Shaping a minibinder against a bacterial methyltransferase domain protein

The target is a bacterial 3-demethylubiquinone-9 3-methyltransferase domain protein: MNGQRFSAYNGGPEFKFSWGVSFMIHVETQKEVDHYWNALSEGGKELMCGWVEDKFGMVWQVTPNILLELISHKDPIKREKATQAMLKMRKIDISVLKEAVK

The starting design is a minibinder of 94 residues: GKKIKVRLYIAPLDDDDGDDDLALLIIEFQLNPNISMFHYFVLPKEDVPEAIANFKEIDLTRPSLPLSPEEVMKKLASGDAERIDVEIDDDDDD

Computed backbone of the complex, before any changes:
């Protein structure tokens, strides 16, 4: 048996060092979003779409469940509107997401 | 054993010039109800069926995600992403 028949594609030496891993924290409320976002971004780096790199270089996604529901919504109009709102955020703002899909 | 929920996401990567052969494979391990771990791979589309069939044997230690958070999240939100749910037994306790 040769498990080497397939391999993940990766960037070579010229590609910036990155781990191909992230951890998602599933939360429900804006208070929980704010709590984890503030804790993880302290000494770290805010990214987009709820992604944040902590001070140790580990990548997290602080993600309210409503975001996942909206970006996979069966109504493609709501899905697109939620997606476009998310693409403009660093920390996720639940009220902005909900307003966008009205 | 304990059962671990795994979800595979497969999305074509491209739309531009020369790299129509590539796909994004994402492996999500649900560690508990509140935390998931995601691994990201870019691989040739022709390799996707074997990767899905043998995902437990993929070398998860290879670093590389040439995509931004925006690019990943757009692919997850697109209508073109395939999702496959799998449960695996965690036999490490056995």
């Amino acid at each position: 048996m040769n498990g080497q028949r397939f391999s993940a594609y990766n960037g070579g030496p010229e590609f910036k060092f990155s781990w191909g891993v992230s951890f998602m924290i599933h939360v429900e409320t804006q208070k929980e979003v704010d709590h984890y976002w503030n804790a993880l971004s302290e000494g770290g780096k805010e990214l987009m779409c709820g992604w944040v790199e902590d001070k140790f270089g580990m990548v997290w996604q602080v993600t309210p469940n409503i975001l996942l529901e909206l970006i996979s919504h069966k109504d493609p109009i709501k899905r697109e509107k939620a997606t476009q709102a998310m693409l403009k955020m660093r920390k996720i703002d639940i009220s902005v997401l909900k307003e966008a899909v009205k | 054993g304990k059962k671990i929920k795994v979800r595979l996401y497969i999305a074509p990567l491209d739309d531009d010039d020369g790299d129509d052969d590539l796909a994004l494979l994402i492996i999500e391990f649900q560690l508990n109800p509140n935390i998931s771990m995601f691994h990201y791979f870019v691989l040739p589309k022709e390799d996707v069926p074997e990767a899905i069939a043998n995902f437990k044997e993929i070398d998860l230690t290879r670093p590389s995600l040439p995509l931004s958070p925006e690019e990943v999240m757009k692919k997850l939100a697109s209508g073109d992403a395939e999702r496959i749910d799998v449960e695996i037994d965690d036999d490490d306790d056995d």

The site centers on a stretch of target running from G20 to H26, mostly strand. The binder's third strand lies alongside it, with backbone hydrogen bonds from N34, S36, F38 and Y40. Nearby, the binder's second helix rests on a largely hydrophobic target patch that includes L47, M48, C49, W51, M86 and L87.

The structures here are computed, and so is every change in binding, which comes from how a structure predictor rates each variant's interface rather than from experiment.

We begin with two replacements in the starting design, Y to N at position 40 and G to L at position 79. Predicted binding is greatly reduced. The binder's Y40 lies against target G20, V21, S22 and W51, and hydrogen-bonds to S22 and Q61. The shorter N keeps only the backbone bond to G20, and the binder shifts. In a loop, L79 gives up the glycine's faint contact with target R79. Losing the ring is the likelier cause, though the two effects are not separated.

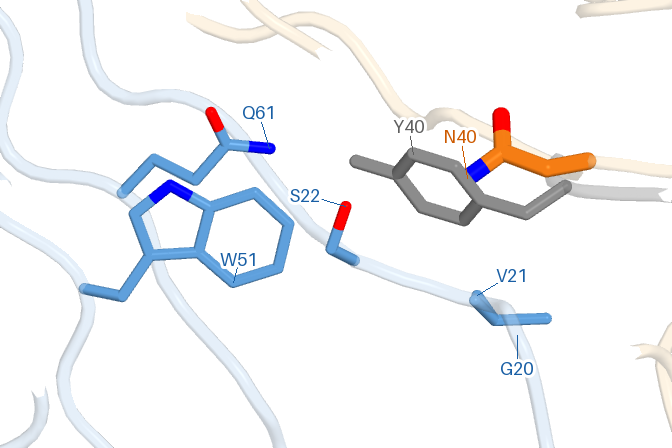
Y to N at position 40, with the old side chain in gray, the new in orange, and target G20, V21, S22, W51 and Q61 in blue. Dashes in these pictures mark polar contacts in a single prediction; the text counts only contacts that most of the models share.

The next step changes M to R at position 37 and S to N at position 64. This variant is a better predicted binder. On the third strand, R37 covers target V21 and F23 as methionine does, presumably with the hydrocarbon part of its side chain. In a loop, S64 only grazes target W19 and G20, whereas N64 makes backbone hydrogen bonds with both and leans on W19. That closer fit may explain the gain, but neither replacement is tested alone. Both enter the working design, the best variant so far.

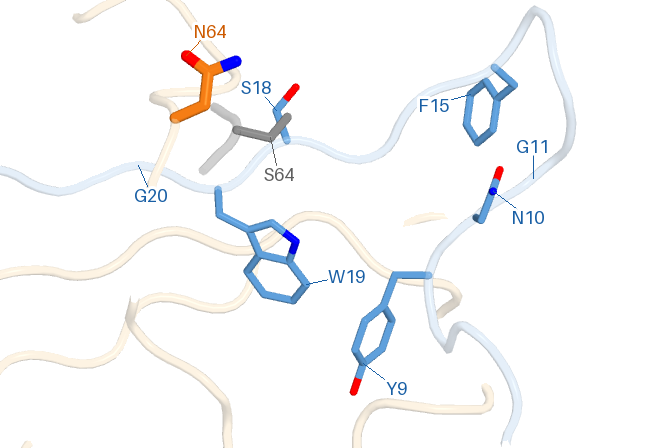
S to N at position 64, near target F15, S18, W19 and G20.

Now we try E to Q at position 28, on the second strand. Predicted binding is essentially unchanged. Either side chain just brushes target H26, so the charge seems to matter little. Binder N34 and S36 gain contacts with H26, while L65 leaves target G20 and W51. We keep E28.

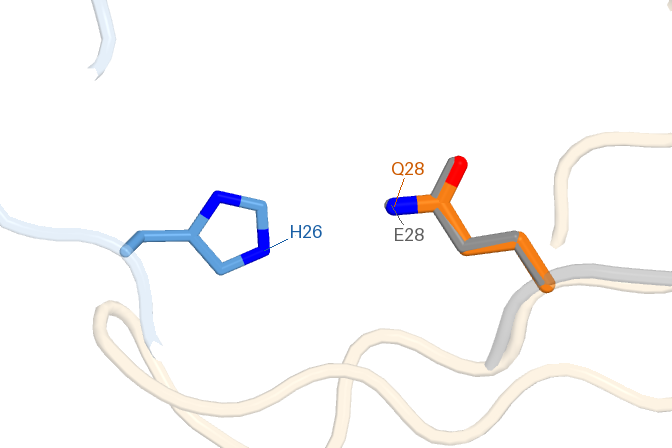
E to Q at position 28, beside target H26.

Next come L to Y at position 22 and A to G at position 77. Predicted binding is improved. Position 22, on the second strand, has no stable target contact before or after. On the second helix, A77 rests against target T83, whereas G77 hydrogen-bonds to it through the backbone. The binder shifts, and its F41, L65 and E70 lose contact with target W19, W51 and L87 respectively. Removing the methyl group may let the helix approach T83, although the credit belongs to the pair. Both are carried forward.

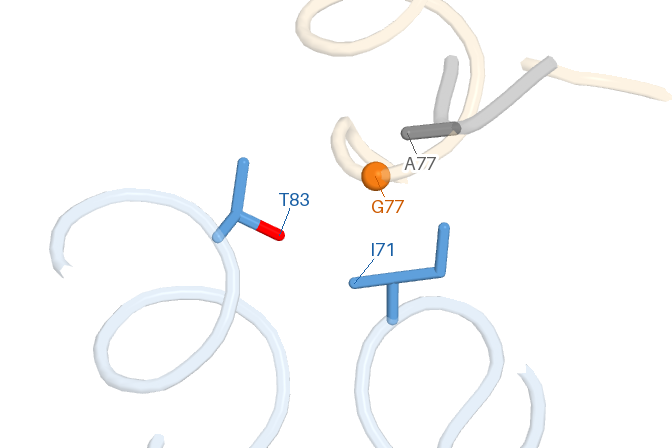
A to G at position 77, with target I71 and T83.

On the same helix, we change E to A at position 70. This is computed to be unfavorable. Alanine still touches target M48, and binder P69 now does too. But the binder moves, M73 leaves target C49, and G77 loses its bond to T83. The glutamate may help seat the whole helix, so it stays.

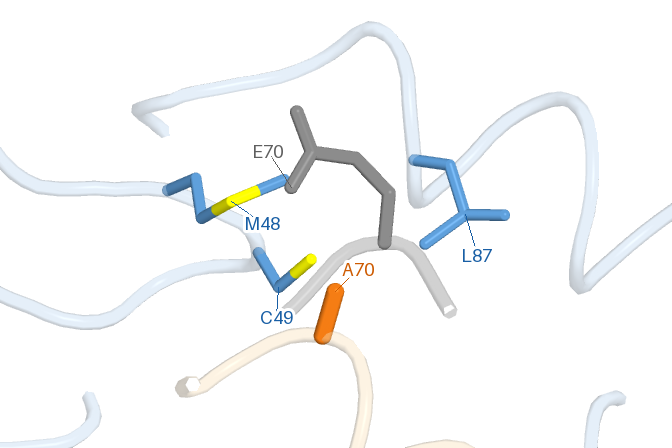
E to A at position 70, with target M48, C49 and L87.

The following step pairs N to H at position 34 with K to R at position 74. By the score, the variant is level with the working design. H34, in a loop, keeps the backbone bond to target H26, which needs no particular side chain. On the helix, R74 lies on target L87 as lysine does, one long, positive side chain standing in for another. Neither is adopted.

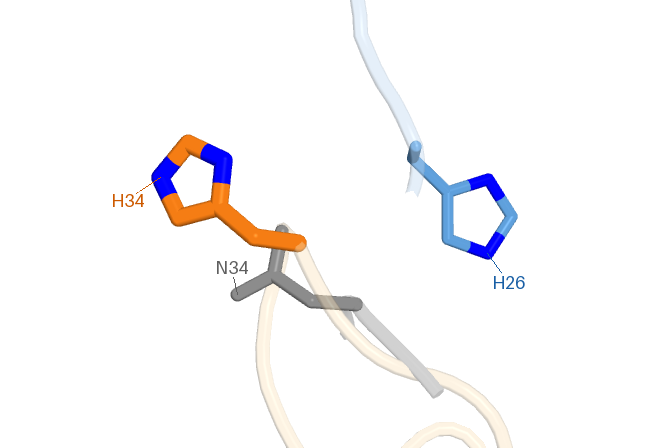
N to H at position 34, next to target H26.

We then combine N to H at position 34 with E to A at position 70. The result is a poorer predicted binder. Both positions keep their partners, target H26 and M48, yet the binder shifts. Again P69 gains target M48 while M73 and G77 lose C49 and T83, and this time binder Y40 also stops pressing on S22. The resemblance to A70 alone points to the alanine.

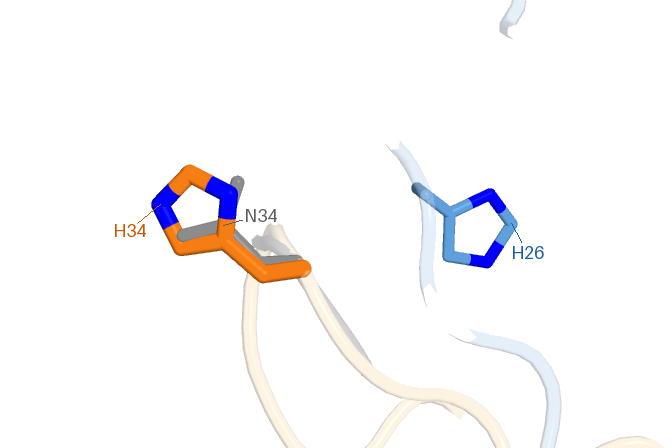
N to H at position 34 by target H26, with the old binder superimposed on the new pose.

Consider E to I at position 28 together with Y to F at position 40. The variant is inferior by the score. I28 finds a hydrophobic partner in target M24. F40 keeps the backbone bond and still covers target G20 and W51, but without a hydroxyl it loses the hydrogen bonds to S22 and Q61, and it no longer rests on V21 or S22. In the shifted pose, binder F38 reaches target W51 and Q61, and S36 settles against H26. These additions apparently cannot make up for the tyrosine.

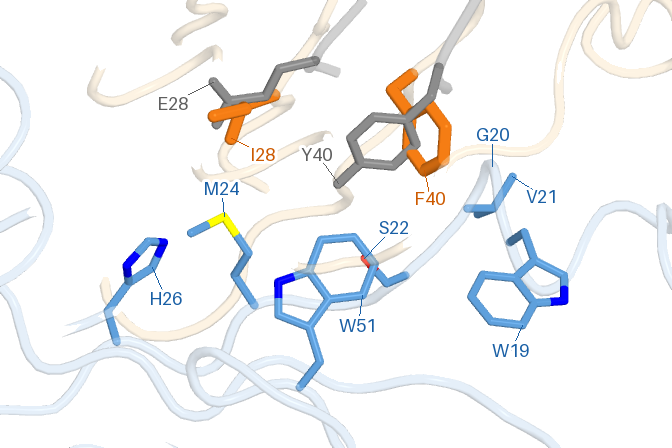
Y to F at position 40 and E to I at position 28, with target G20, S22, M24, H26 and W51.

Another step makes E to P at position 70 and R to L at position 83. Predicted binding is reduced. P70 touches target C49 as well as M48, while L83, on the fourth strand, loses the arginine's light contact with target S72. The contacts do not readily explain the decline. Proline may alter the helix backbone, or the glutamate may be missed, as it seems to be with alanine.

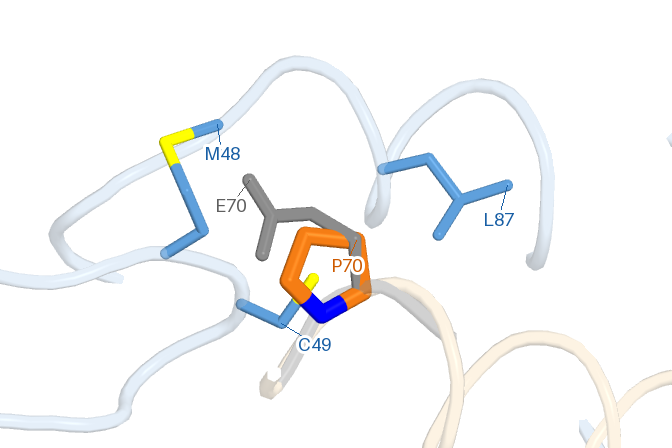
E to P at position 70, with target M48, C49 and L87.

Now E to D at position 28 accompanies Y to F at position 40. The pair is computed to be unfavorable. The shorter D28 has no stable contact, and the binder shifts, with N34 adding a bond to the backbone of target H26. F40 lies on target G20, V21 and W51, but again cannot hydrogen-bond to S22 or Q61. Two quite different residues at position 28 give a similar result, which suggests that the missing hydroxyl is the problem.

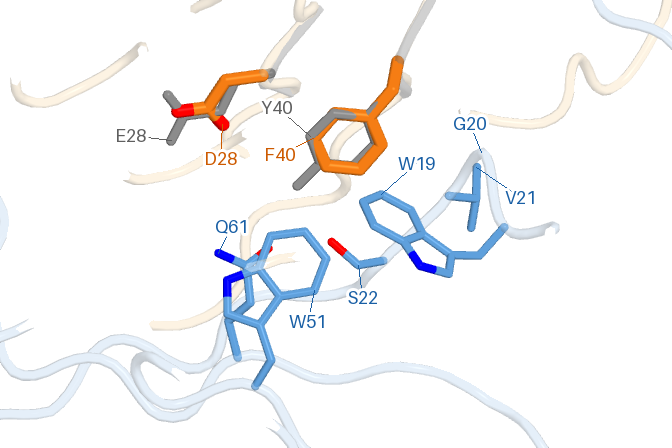
Y to F at position 40 and E to D at position 28, with target G20, V21, S22, W51 and Q61 and the old binder overlaid on the new pose.

On the third strand, we change F to A at position 38 and H to F at position 39. This makes a poorer predicted binder. A38 retains the backbone bond to target S22 and still touches M24, and F39 meets V21 as histidine does. Binder S36 loses its hydrogen bond to target H26, while E28 and N34 gain bonds to it and E28 reaches M24. Alanine probably covers M24 less well than a ring does, but position 39 could also contribute.

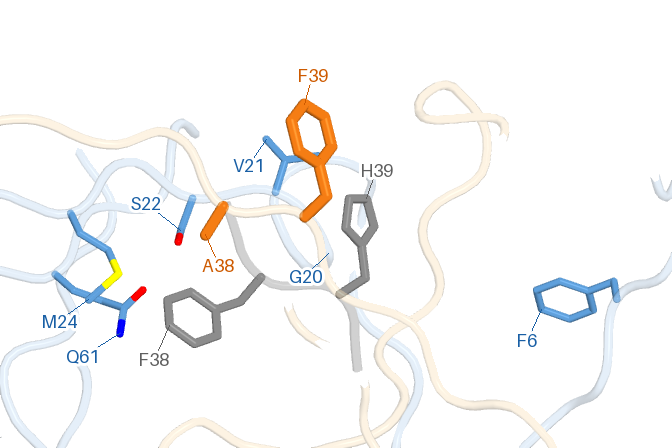
F to A at position 38 and H to F at position 39, with target V21, S22 and M24.

Next we take L to H at position 31 and G to Y at position 79. Predicted binding is sharply reduced. L31, on the second strand, makes a hydrophobic contact with target F23 that the more polar histidine does not hold. Y79 does lie against target R79, but the binder shifts. Its E70 regains target L87, while M73 leaves C49 and G77 loses the T83 bond. Uncovering F23 could be responsible, as could bulk in the loop just after the helix.

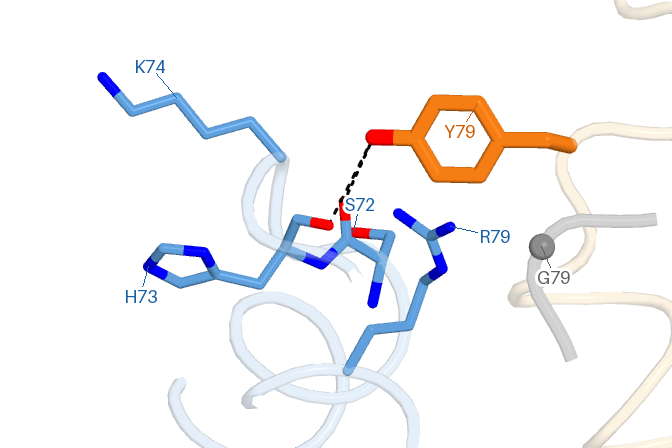
G to Y at position 79, with target S72, H73, K74 and R79.

We turn to I to A at position 35 and L to F at position 76. The variant is far inferior by the score. On the third strand, I35 skims target F23, M24 and H26, and alanine no longer reaches F23. On the helix, either residue at 76 only grazes target I71. Yet the binder moves, and although E70 regains target L87, S36 and G77 lose their bonds to H26 and T83. Such light direct contacts hardly explain so large a drop, so these side chains may support the binder's own fold.

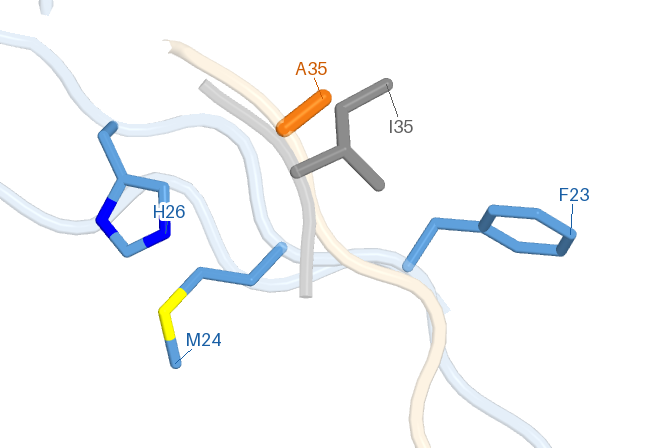
I to A at position 35, with target F23, M24 and H26.

Then come Y to E at position 40 and V to M at position 72. The combination is computed to be strongly unfavorable. M72, on the helix, meets target W51 as valine does. E40 holds on to target G20 but loses V21, S22, W51 and Q61. A carboxylate is probably a poor substitute for a ring beside tryptophan. Elsewhere, binder D47 forms a salt bridge with target R5 and A51 touches target F6, without rescuing the variant.

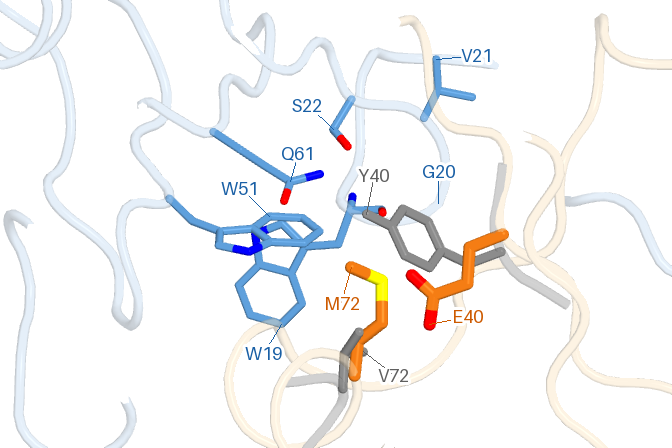
Y to E at position 40 and V to M at position 72, with target G20, V21, S22, W51 and Q61.

Here we make N to H at position 34 by itself. Predicted binding is about the same. The binder shifts, but the backbone bond to target H26 persists. This supports the view that A70 causes the decline when the two are combined. N34 remains.

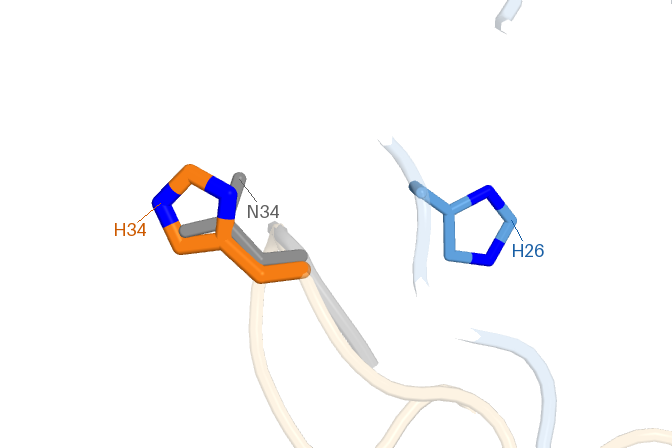
N to H at position 34 beside target H26, with the old binder placed over the new pose.

In the loop before the second helix, we change P to A at position 63. The variant is superior by the score. Proline has no stable target contact, whereas alanine rests on target G20, and binder L65 returns to target W51. Removing the proline ring plausibly frees the loop to settle against the target. A63 joins the working design.

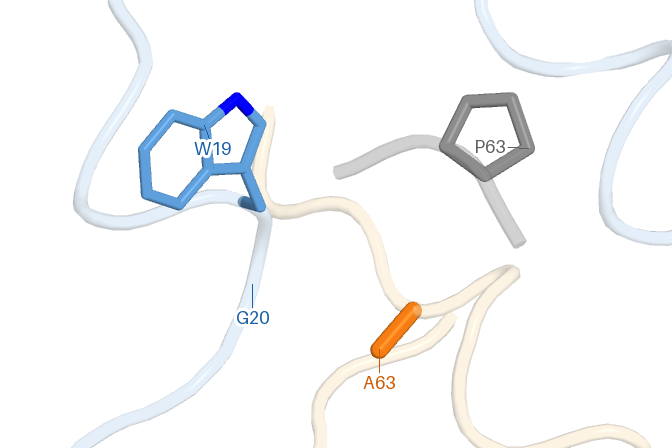
P to A at position 63 near target W19 and G20, with the old binder aligned to the new pose.

We also try Y to Q at position 22. Predicted binding is effectively unchanged. In the working design, Y22 now lies against target Y9, and glutamine lets that contact go. The meeting of the two rings therefore seems to add little. We keep Y22.

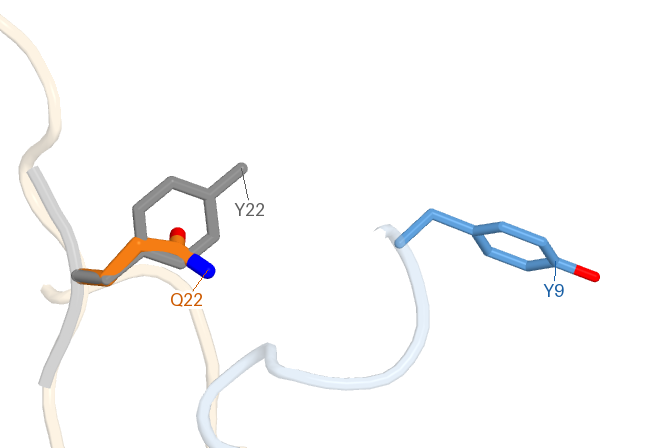
Y to Q at position 22, with target Y9.

The best design overall carries Y22, R37, A63, N64 and G77. It is a far better predicted binder than the start, and its interface is modelled with confidence: GKKIKVRLYIAPLDDDDGDDDYALLIIEFQLNPNISRFHYFVLPKEDVPEAIANFKEIDLTRANLPLSPEEVMKKLGSGDAERIDVEIDDDDDD

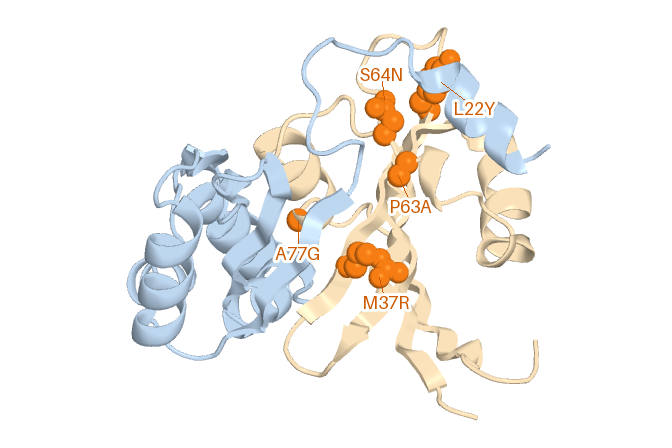
The final complex, with the target in pale blue, the binder in pale orange and the side chains that differ from the start as orange spheres.

So what does this target want? The predictions favor a strand paired with target G20 to H26 through the backbones of binder positions 34, 36, 38 and 40. At 40 they favor tyrosine, with a ring for target W51 and a hydroxyl for hydrogen bonding at S22 and Q61. Every variant with N, E or F there fares worse, though each carries a second replacement. Hydrophobic L31 and F38, covering target F23 and M24, also look worth keeping, while position 37 accommodates a long arginine over V21 and F23.

On the helix, the predictions favor P69, V72 and M73 around target W51, glutamate at 70 beside M48, a long side chain at 74 over L87, and glycine at 77, bonded to T83. In the preceding loop they favor alanine over proline at 63, next to target G20, with N64 beside it. Positions 22, 28, 34 and 74 tolerate Q, Q, H and R respectively. They argue against A or P at 70 and, on the evidence of paired replacements only, against bulk at 76 or 79 and against shrinking I35.